# Fitting an antibody to a Uma2 family endonuclease

How do you grip a surface where greasy side chains sit right beside lysines and asparagines? A binder has to cover the hydrocarbon while giving the polar groups partners to replace the water they lose. That is our problem on this Uma2 family endonuclease from a Nitrospirota bacterium.

Here is the target: MIISTACYIGKVFISPIDVLLDSHTVVQPDIIFISKNNLSIITEKNIQGNPNLTIEILSPGTIQKDRIVKMKTYAKHGIKHLWLIDPENQTLESFELDRKKTCRLVSGIAGEEEFKPSLFPNLTIPLKKLWG

Here is our starting antibody Fv: VH: QVQLQESGPGLVKPSETLSLTCTVSGGSLSGYLWSWIRQPPGKGLEWIGYIFRPGITDYNPSLKSRVTISVDTAKNQFSLNLNSVTAADTAVYYCARGGEPDPETKKVQGELEVWGQGTPVTVSS VL: DIVMTQSPLSLPVTPGEPASMSCRSSQSVVDFDGNSQLDWYLQKPGQSPQLLIYLASNRFSGVSDRFSGSGSGTNFTLKISRVEAEDVGVYYCMQSFYDPYTFGPGTKVDIK

In silico complex, binder last:
């Protein structure tokens, strides 16, 4: 569903993929979205620059400290949109980067609720379909 | 000054593959979206797809199963292959270059700034 | 697919007078930077299309200042302040935010 809708306005990549946020920082997000006008960051081997959106699918037992480190890394490098998906607790948290380079929680969605991402205004994601 | 010229056969038999080449002169392929557009006789314009570079393409869903767009950097050309053609594929085919990238951000622009002359293709037995 | 509609489909004009035509998209074509990804093209008889206006309101290089574009989101207008004989042809709007890029059916401008 998300991949299908995003493919009309950009490119979606699923791990494994290396994203070089700068010369010293390499990350491997689970899913990224790169808009059509941002295609120049895509190289033959990796992504060199900032995707428009990173999505992290949390492992069972992921500790909150590890979540905070991921959020700070993406915020430091200017990633404007981050989604954290926790399948164990059936939650999705949507964050946006503010002008102070702090990730601000925009939506916290759980269970069978619907997610309406600001980045894709014509998309409604019923979370039930994420859990399976 | 960038110029685009389409070339290829003007007549293609049904069920065969239509192959067209766009030759780019006066500029580099790098950094732009390169599109194919077609216009059936007496009708409007239909976007076929673009290529940014090998492996980064996008195609009109109505044609996606039959279309391939590719580049040949050595010849400064990009090409269209459309498989299994029918009379509905009869059209004038245009190649076009996307918008000028932002010199600072390198953001790619989708507008069709430079057009080729167009090459008529008839699909007929 | 985003449906583009244009009005009128045929626009007879008198040289020296203003002309106006509209374009509507079935969904907003505003991109991630807040720009409307809406272009206007002119196809003169027997010629390839040529870009007139991009991002709804920006004149492309070399285009006469008699042409102006306006609008945002879903509703767009192209105006010609003083029609000349060379303006005859079909005017297409196109959105380039959603794939596939889609053109309107065209407004055919002819001298009365």
């Amino acid at each position: 569903m998300i991949i299908s809708t995003a493919c009309y306005i950009g490119k979606v990549f699923i791990s494994p993929i290396d994203v070089l946020l700068d010369s010293h920082t390499v990350v491997q997000p689970d899913i990224i979205f790169i808009s059509k006008n941002n295609l120049s960051i895509i190289t033959e081997k990796n992504i060199q620059g900032n995707p428009n959106l990173t999505i992290e699918i949390l492992s069972p037992g992921t500790i909150q400290k590890d979540r905070i480190v991921k959020m700070k890394t993406y915020a430091k490098h200017g990633i404007k949109h981050l989604w954290l998906i926790d399948p164990e607790n059936q939650t999705l948290e949507s964050f946006e980067l503010d002008r102070k380079k702090t990730c601000r929680l925009v939506s916290g969605i759980a269970g069978e609720e619907e997610f309406k991402p600001s980045l894709f205004p014509n998309l409604t994601i019923p979370l039930k379909k994420l859990w399976g | 000054q960038v110029q685009l010229q389409e070339s290829g056969p003007g007549l293609v038999k049904p069920s065969e593959t239509l192959s067209l080449t766009c030759t780019v002169s006066g500029g580099s392929l790098s950094g732009y979206l390169w599109s194919w557009i077609r216009q059936p006789p007496g009708k409007g314009l239909e976007w076929i797809g673009y290529i940014f570079r090998p492996g980064i393409t996008d195609y009109n869903p109505s044609l996606k199963s039959r279309v391939t767009i590719s580049v040949d950097t050595a010849k400064n050309q990009f090409s269209l292959n459309l498989n299994s053609v029918t009379a509905a594929d009869t059209a004038v085919y245009y190649c076009a270059r996307g918008g000028e990238p932002d010199p600072e951000t390198k953001k790619v622009q989708g507008e069709l700034e430079v057009w080729g002359q167009g090459t008529p293709v008839t699909v007929s037995s | 697919d985003i449906v583009m509609t244009q009005s009128p489909l045929s626009l007879p004009v008198t040289p020296g007078e203003p002309a106006s035509m509209s374009c509507r998209s079935s969904q907003s074509v505003v991109d991630f930077d807040g720009n409307s990804q809406l272009d206007w093209y002119l196809q003169k008889p027997g010629q390839s299309p040529q870009l007139l206006i991009y991002l709804a309101s920006n004149r492309f290089s070399g285009v006469s200042d008699r042409f102006s574009g306006s609008g945002s989101g879903t509703n767009f207008t192209l105006k010609i302040s003083r029609v000349e004989a060379e303006d005859v042809g079909v005017y297409y709007c196109m959105q380039s935010f959603y794939d596939p890029y889609t053109f309107g059916p065209g407004t055919k401008v002819d001298i009365k």

Every structure and outcome here comes from computation, with nothing measured by experiment. H: and L: mark the antibody's heavy and light chains, each numbered sequentially, and unprefixed residues are the target's. Each variant builds on the running best, initially the starting design.

## L:S96D/L:F97Y

We begin in CDR-L3, where L:S96 hydrogen-bonds through its backbone to K36 and L:F97 rests on I9. With both mutations in place, the binder is predicted to roughly match the running best, so we keep neither.

The tyrosine covers I9 and takes over the backbone bond to K36, while the aspartate only grazes that lysine. Elsewhere, H:R53 loses contacts with I42 and T43.

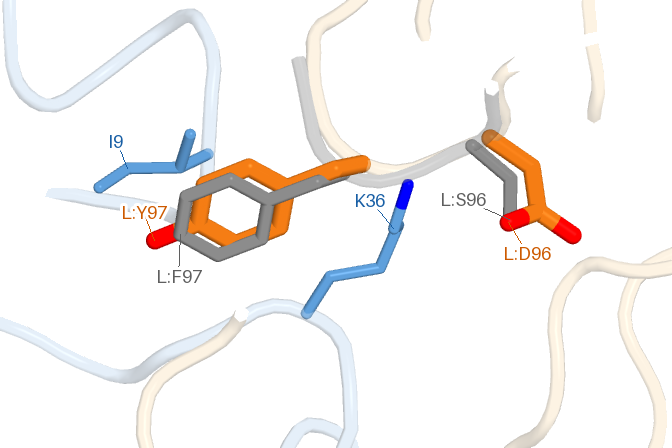
L:S96D/L:F97Y near I9 and K36, with old side chains gray, new ones orange and target residues blue. Each close-up shows one of several predicted models, with close polar atoms joined by dashes; the text goes by what most predictions agree on, which may be fewer bonds.

## H:G110L/L:F97R/L:Y98F

H:G110, in CDR-H3, has no steady contact. L:F97 and L:Y98 both touch I9, and the tyrosine hydrogen-bonds to N122. Introduced into the running best, these mutations produce a predicted gain in binding, and we carry them forward.

The leucine now lies against K36. Both light-chain replacements retain I9, though the N122 bond disappears, as does one between L:D33 and N37. Covering the lysine's hydrocarbon stem may outweigh those losses, but we cannot credit one mutation alone.

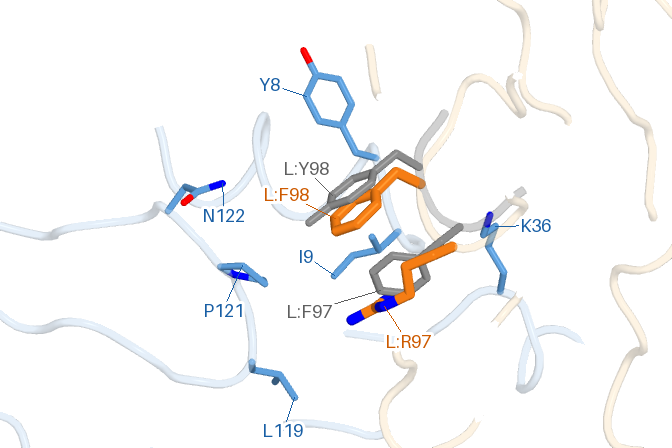
L:F97R/L:Y98F with target Y8, I9, K36 and N122.

## H:T57S/L:F32M

In CDR-H2, the backbone of H:T57 bonds to K11. In CDR-L1, L:F32 nestles among I9, F33, S35 and L119. Swapped into the running best, the pair hardly alters predicted binding, and we leave it behind.

Serine preserves the backbone bond, and methionine trades I9 for N52. A flexible hydrophobic chain can apparently stand in for the ring.

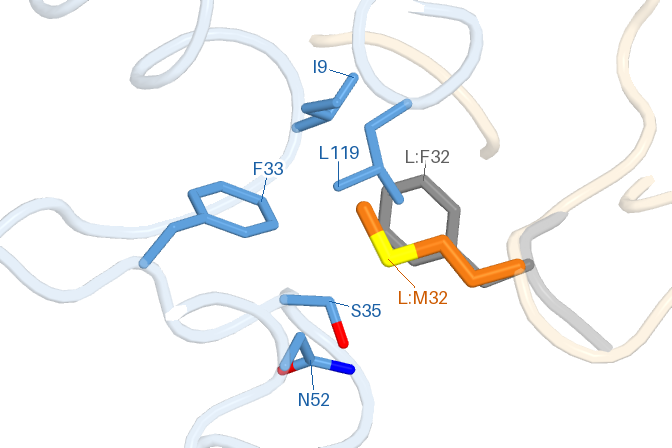
L:F32M among target I9, F33, S35, N52 and L119.

## H:L33F/H:F52L/L:D99E

H:L33, in CDR-H1, brushes L39, while H:F52 covers L39 and S40. L:D99 pairs backbones with Y8 and forms a salt bridge to K36. With these mutations in place, the binder is predicted to fall far short of the running best.

No reliable bound arrangement emerges, so we can only speculate. Leucine may cover less than the ring, or the longer glutamate may misplace its charge.

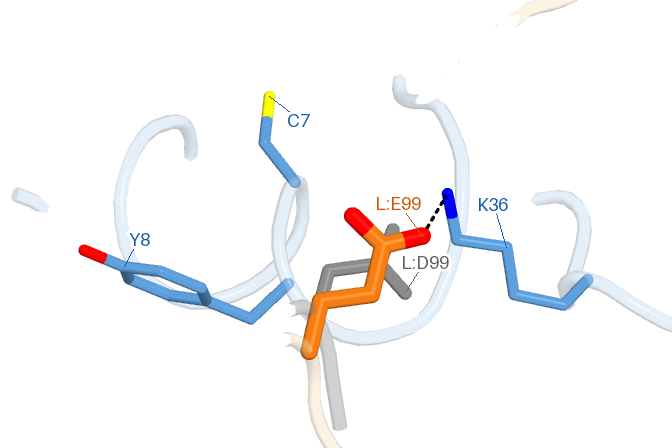
L:D99E beside target C7, Y8 and K36.

## H:I56W/L:S96N

H:I56, in CDR-H2, sits against L39 and I42, and L:S96 offers its backbone to K36. Introduced into the running best, this pair produces a large loss in predicted binding.

The antibody's placement becomes uncertain. Tryptophan may be too bulky for the isoleucine's space, although the asparagine could share the blame.

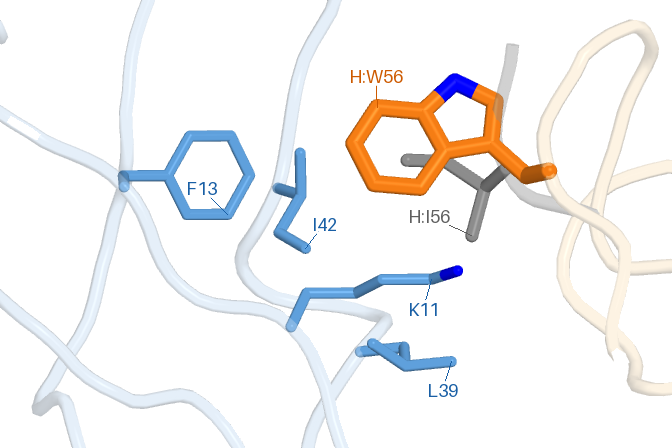
H:I56W near target K11, F13, L39 and I42.

## H:L33G/H:F52Y/H:K107E

Recall that H:L33 skims L39 and H:F52 covers L39 and S40. In CDR-H3, H:K107 leans on N37. Swapped into the running best, these changes impair predicted binding.

Tyrosine and glutamate keep the old contacts, glycine makes no lasting one, and H:D58 gains a salt bridge to K11. The contacts do not readily explain the loss.

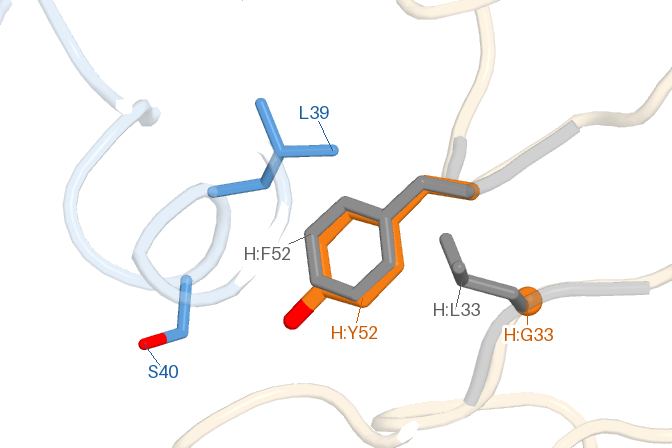
H:L33G/H:F52Y beside target L39 and S40.

## H:T57W/L:F98Y

H:T57 meets K11 through its backbone, and L:F98 touches I9. With tryptophan installed and the original tyrosine restored, the binder is predicted to outbind the running best. We keep both.

The contacts stay the same, and the tyrosine does not recover its bond to N122, so the reason for the gain remains open.

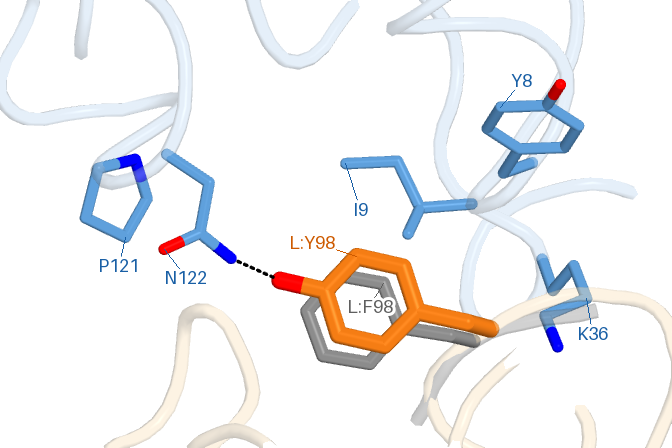
L:F98Y with target Y8, I9, K36 and N122.

## H:F52V/H:K106F/L:Y98I

Here H:F52 lies over L39 and S40, the H:K106 backbone bonds to S40, and L:Y98 contacts I9. Introduced into the running best, the trio produces a steep drop in predicted binding.

We get no trustworthy complex to inspect. Short, branched side chains may be poor substitutes for broad rings, though the CDR-H3 mutation could matter too.

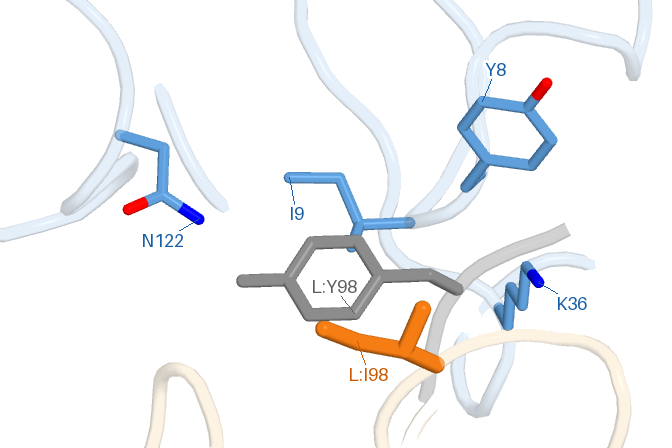
L:Y98I near target Y8, I9, K36 and N122.

## H:L33R/H:Y50F/L:R97D

H:L33 just reaches L39, and H:Y50 rests against K36. L:R97 covers I9 while its backbone bonds to K36. Swapped into the running best, these mutations weaken predicted binding.

The new arginine bonds to the K36 backbone, the phenylalanine contacts L39, and the aspartate scarcely reaches Y8 and I9. Among other shifts, K36 gains a salt bridge to H:D58 but loses H:L110 and L:S96, and H:V108 loses a bond to N37. The new polar contacts may not repay the lost packing.

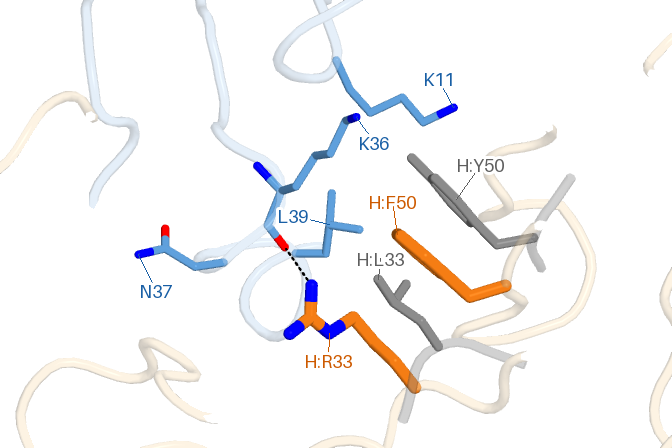
H:L33R/H:Y50F with target K11, K36, N37 and L39.

## H:R53K/H:L110G/L:R97F

H:R53 now only grazes I42 and T43. H:L110 covers K36, and L:R97 engages I9 and K36. With these mutations, two of them reversions, the binder is predicted to underperform the running best by a wide margin.

The lysine bonds to the I42 backbone, and phenylalanine retains I9 without the K36 bond. Glycine gives up K36, which H:L33 and L:Y101 now contact, and H:V108 loosens on N37. Perhaps the leucine helps hold CDR-H3 in shape, but its effect is not isolated.

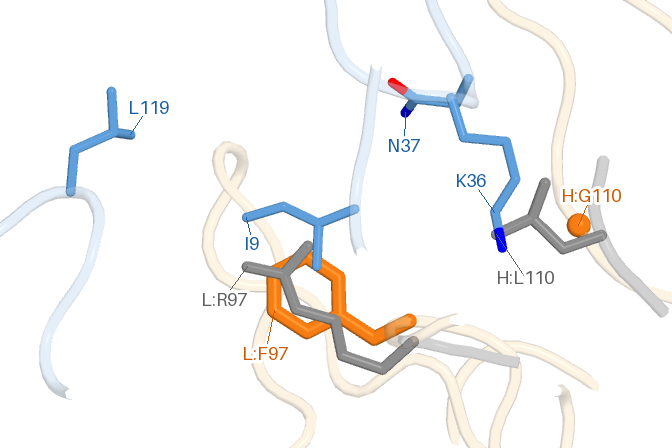
H:L110G/L:R97F near target I9, K36, N37 and L119.

## H:F52E/L:Y98R

Now charges replace two rings, H:F52 on L39 and S40, and L:Y98 on I9. Introduced into the running best, the pair produces a severe loss in predicted binding.

No dependable binding geometry remains. A plausible reason is the cost of burying charges against hydrophobic side chains.

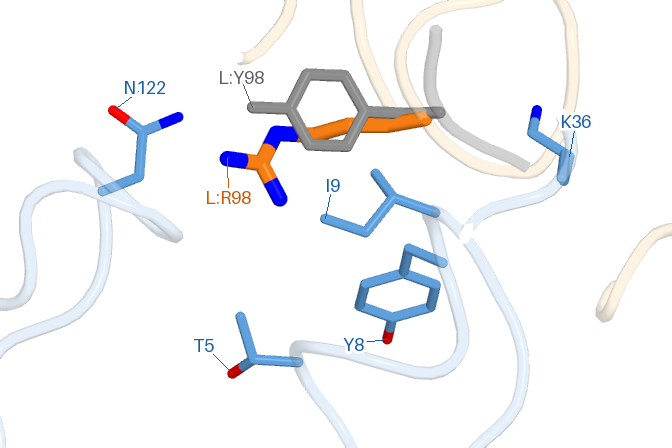
L:Y98R, overlaid on the earlier design's pose, with target Y8, I9, K36 and N122.

## H:D58W/H:K107E

H:D58, in CDR-H2, lightly touches C7 and K11, while H:K107 lies along N37. Swapped into the running best, these changes reduce predicted binding.

Yet tryptophan bonds to the C7 backbone and meets Y8, and glutamate retains N37. Both variants carrying H:K107E fare worse, so we might suspect the charge reversal, although the contacts show no cause.

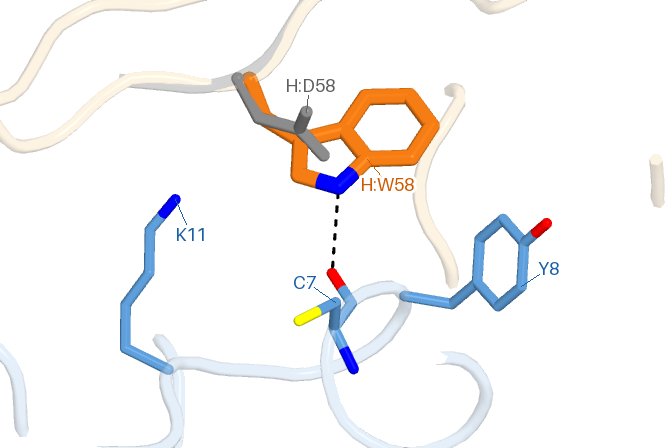
H:D58W beside target C7, Y8 and K11.

## H:K107R/L:S36N/L:R97W

H:K107 touches N37, L:S36 in CDR-L1 has no steady target partner, and L:R97 engages I9 and K36. With all three mutations in place, the binder is predicted to outbind the running best, and we adopt them.

Each position keeps the same contacts, and the asparagine still makes none that persist. Tryptophan may cover I9 more fully, or arginine may fit N37 better, but we cannot separate their effects.

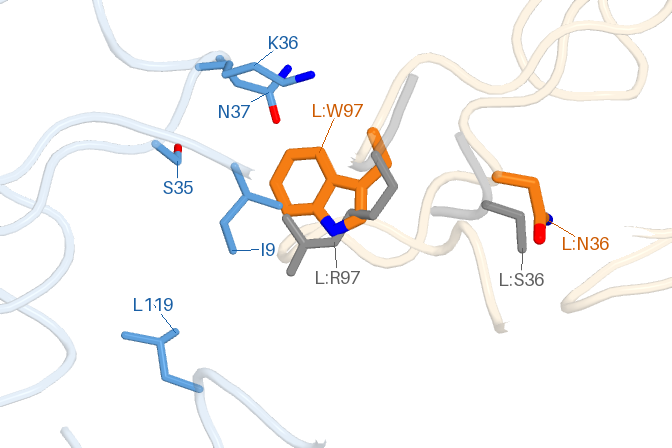
L:S36N/L:R97W with target I9, S35, K36 and N37.

## H:I56P/L:Y98D/L:Y101K

H:I56 contacts L39 and I42. In CDR-L3, L:Y98 rests on I9 and L:Y101 brushes K36. Introduced into the running best, these mutations produce a large predicted loss in binding.

The complex is too uncertain to read. Proline may distort CDR-H2, aspartate may suit I9 poorly, and the new lysine could repel K36.

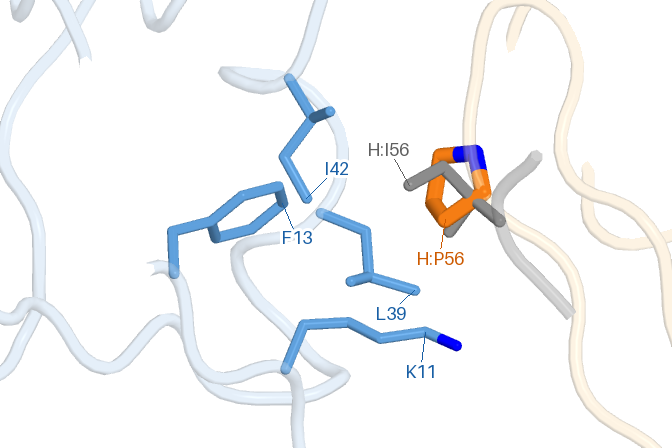
H:I56P near target K11, F13, L39 and I42.

## H:T57W/H:K107R/H:G110L/L:S36N/L:F97W

These net mutations define our overall best design, which has a confidently modelled interface and is predicted to bind far better than the start.

Here is its sequence: VH: QVQLQESGPGLVKPSETLSLTCTVSGGSLSGYLWSWIRQPPGKGLEWIGYIFRPGIWDYNPSLKSRVTISVDTAKNQFSLNLNSVTAADTAVYYCARGGEPDPETKRVQLELEVWGQGTPVTVSS VL: DIVMTQSPLSLPVTPGEPASMSCRSSQSVVDFDGNNQLDWYLQKPGQSPQLLIYLASNRFSGVSDRFSGSGSGTNFTLKISRVEAEDVGVYYCMQSWYDPYTFGPGTKVDIK

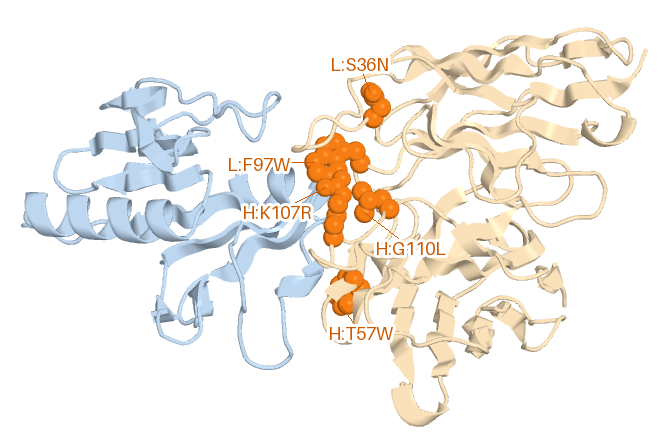
The whole complex, with the target pale blue, the binder pale orange and side chains that differ from the start as orange spheres.

So what does this target want? Because the mutations come in groups, our lessons are inferences. The predictions favor surrounding K36, with H:Y50 and a leucine at H:110 against its side chain and L:D99 pairing with its charge. Backbone hydrogen bonds to Y8, K11, K36, N37 and S40 frame that arrangement.

On the hydrophobic patches, they favor phenylalanine at H:52 and isoleucine at H:56 over L39, and an aromatic ring at L:98 with a large neighbor such as tryptophan at L:97 over I9. L:32 accepts phenylalanine or methionine. They also lean toward a positive residue at H:107, beside N37.

They argue against losing the rings at H:52 or L:98, putting tryptophan or proline at H:56, shrinking H:110 to glycine, and placing acids at L:97 or H:107.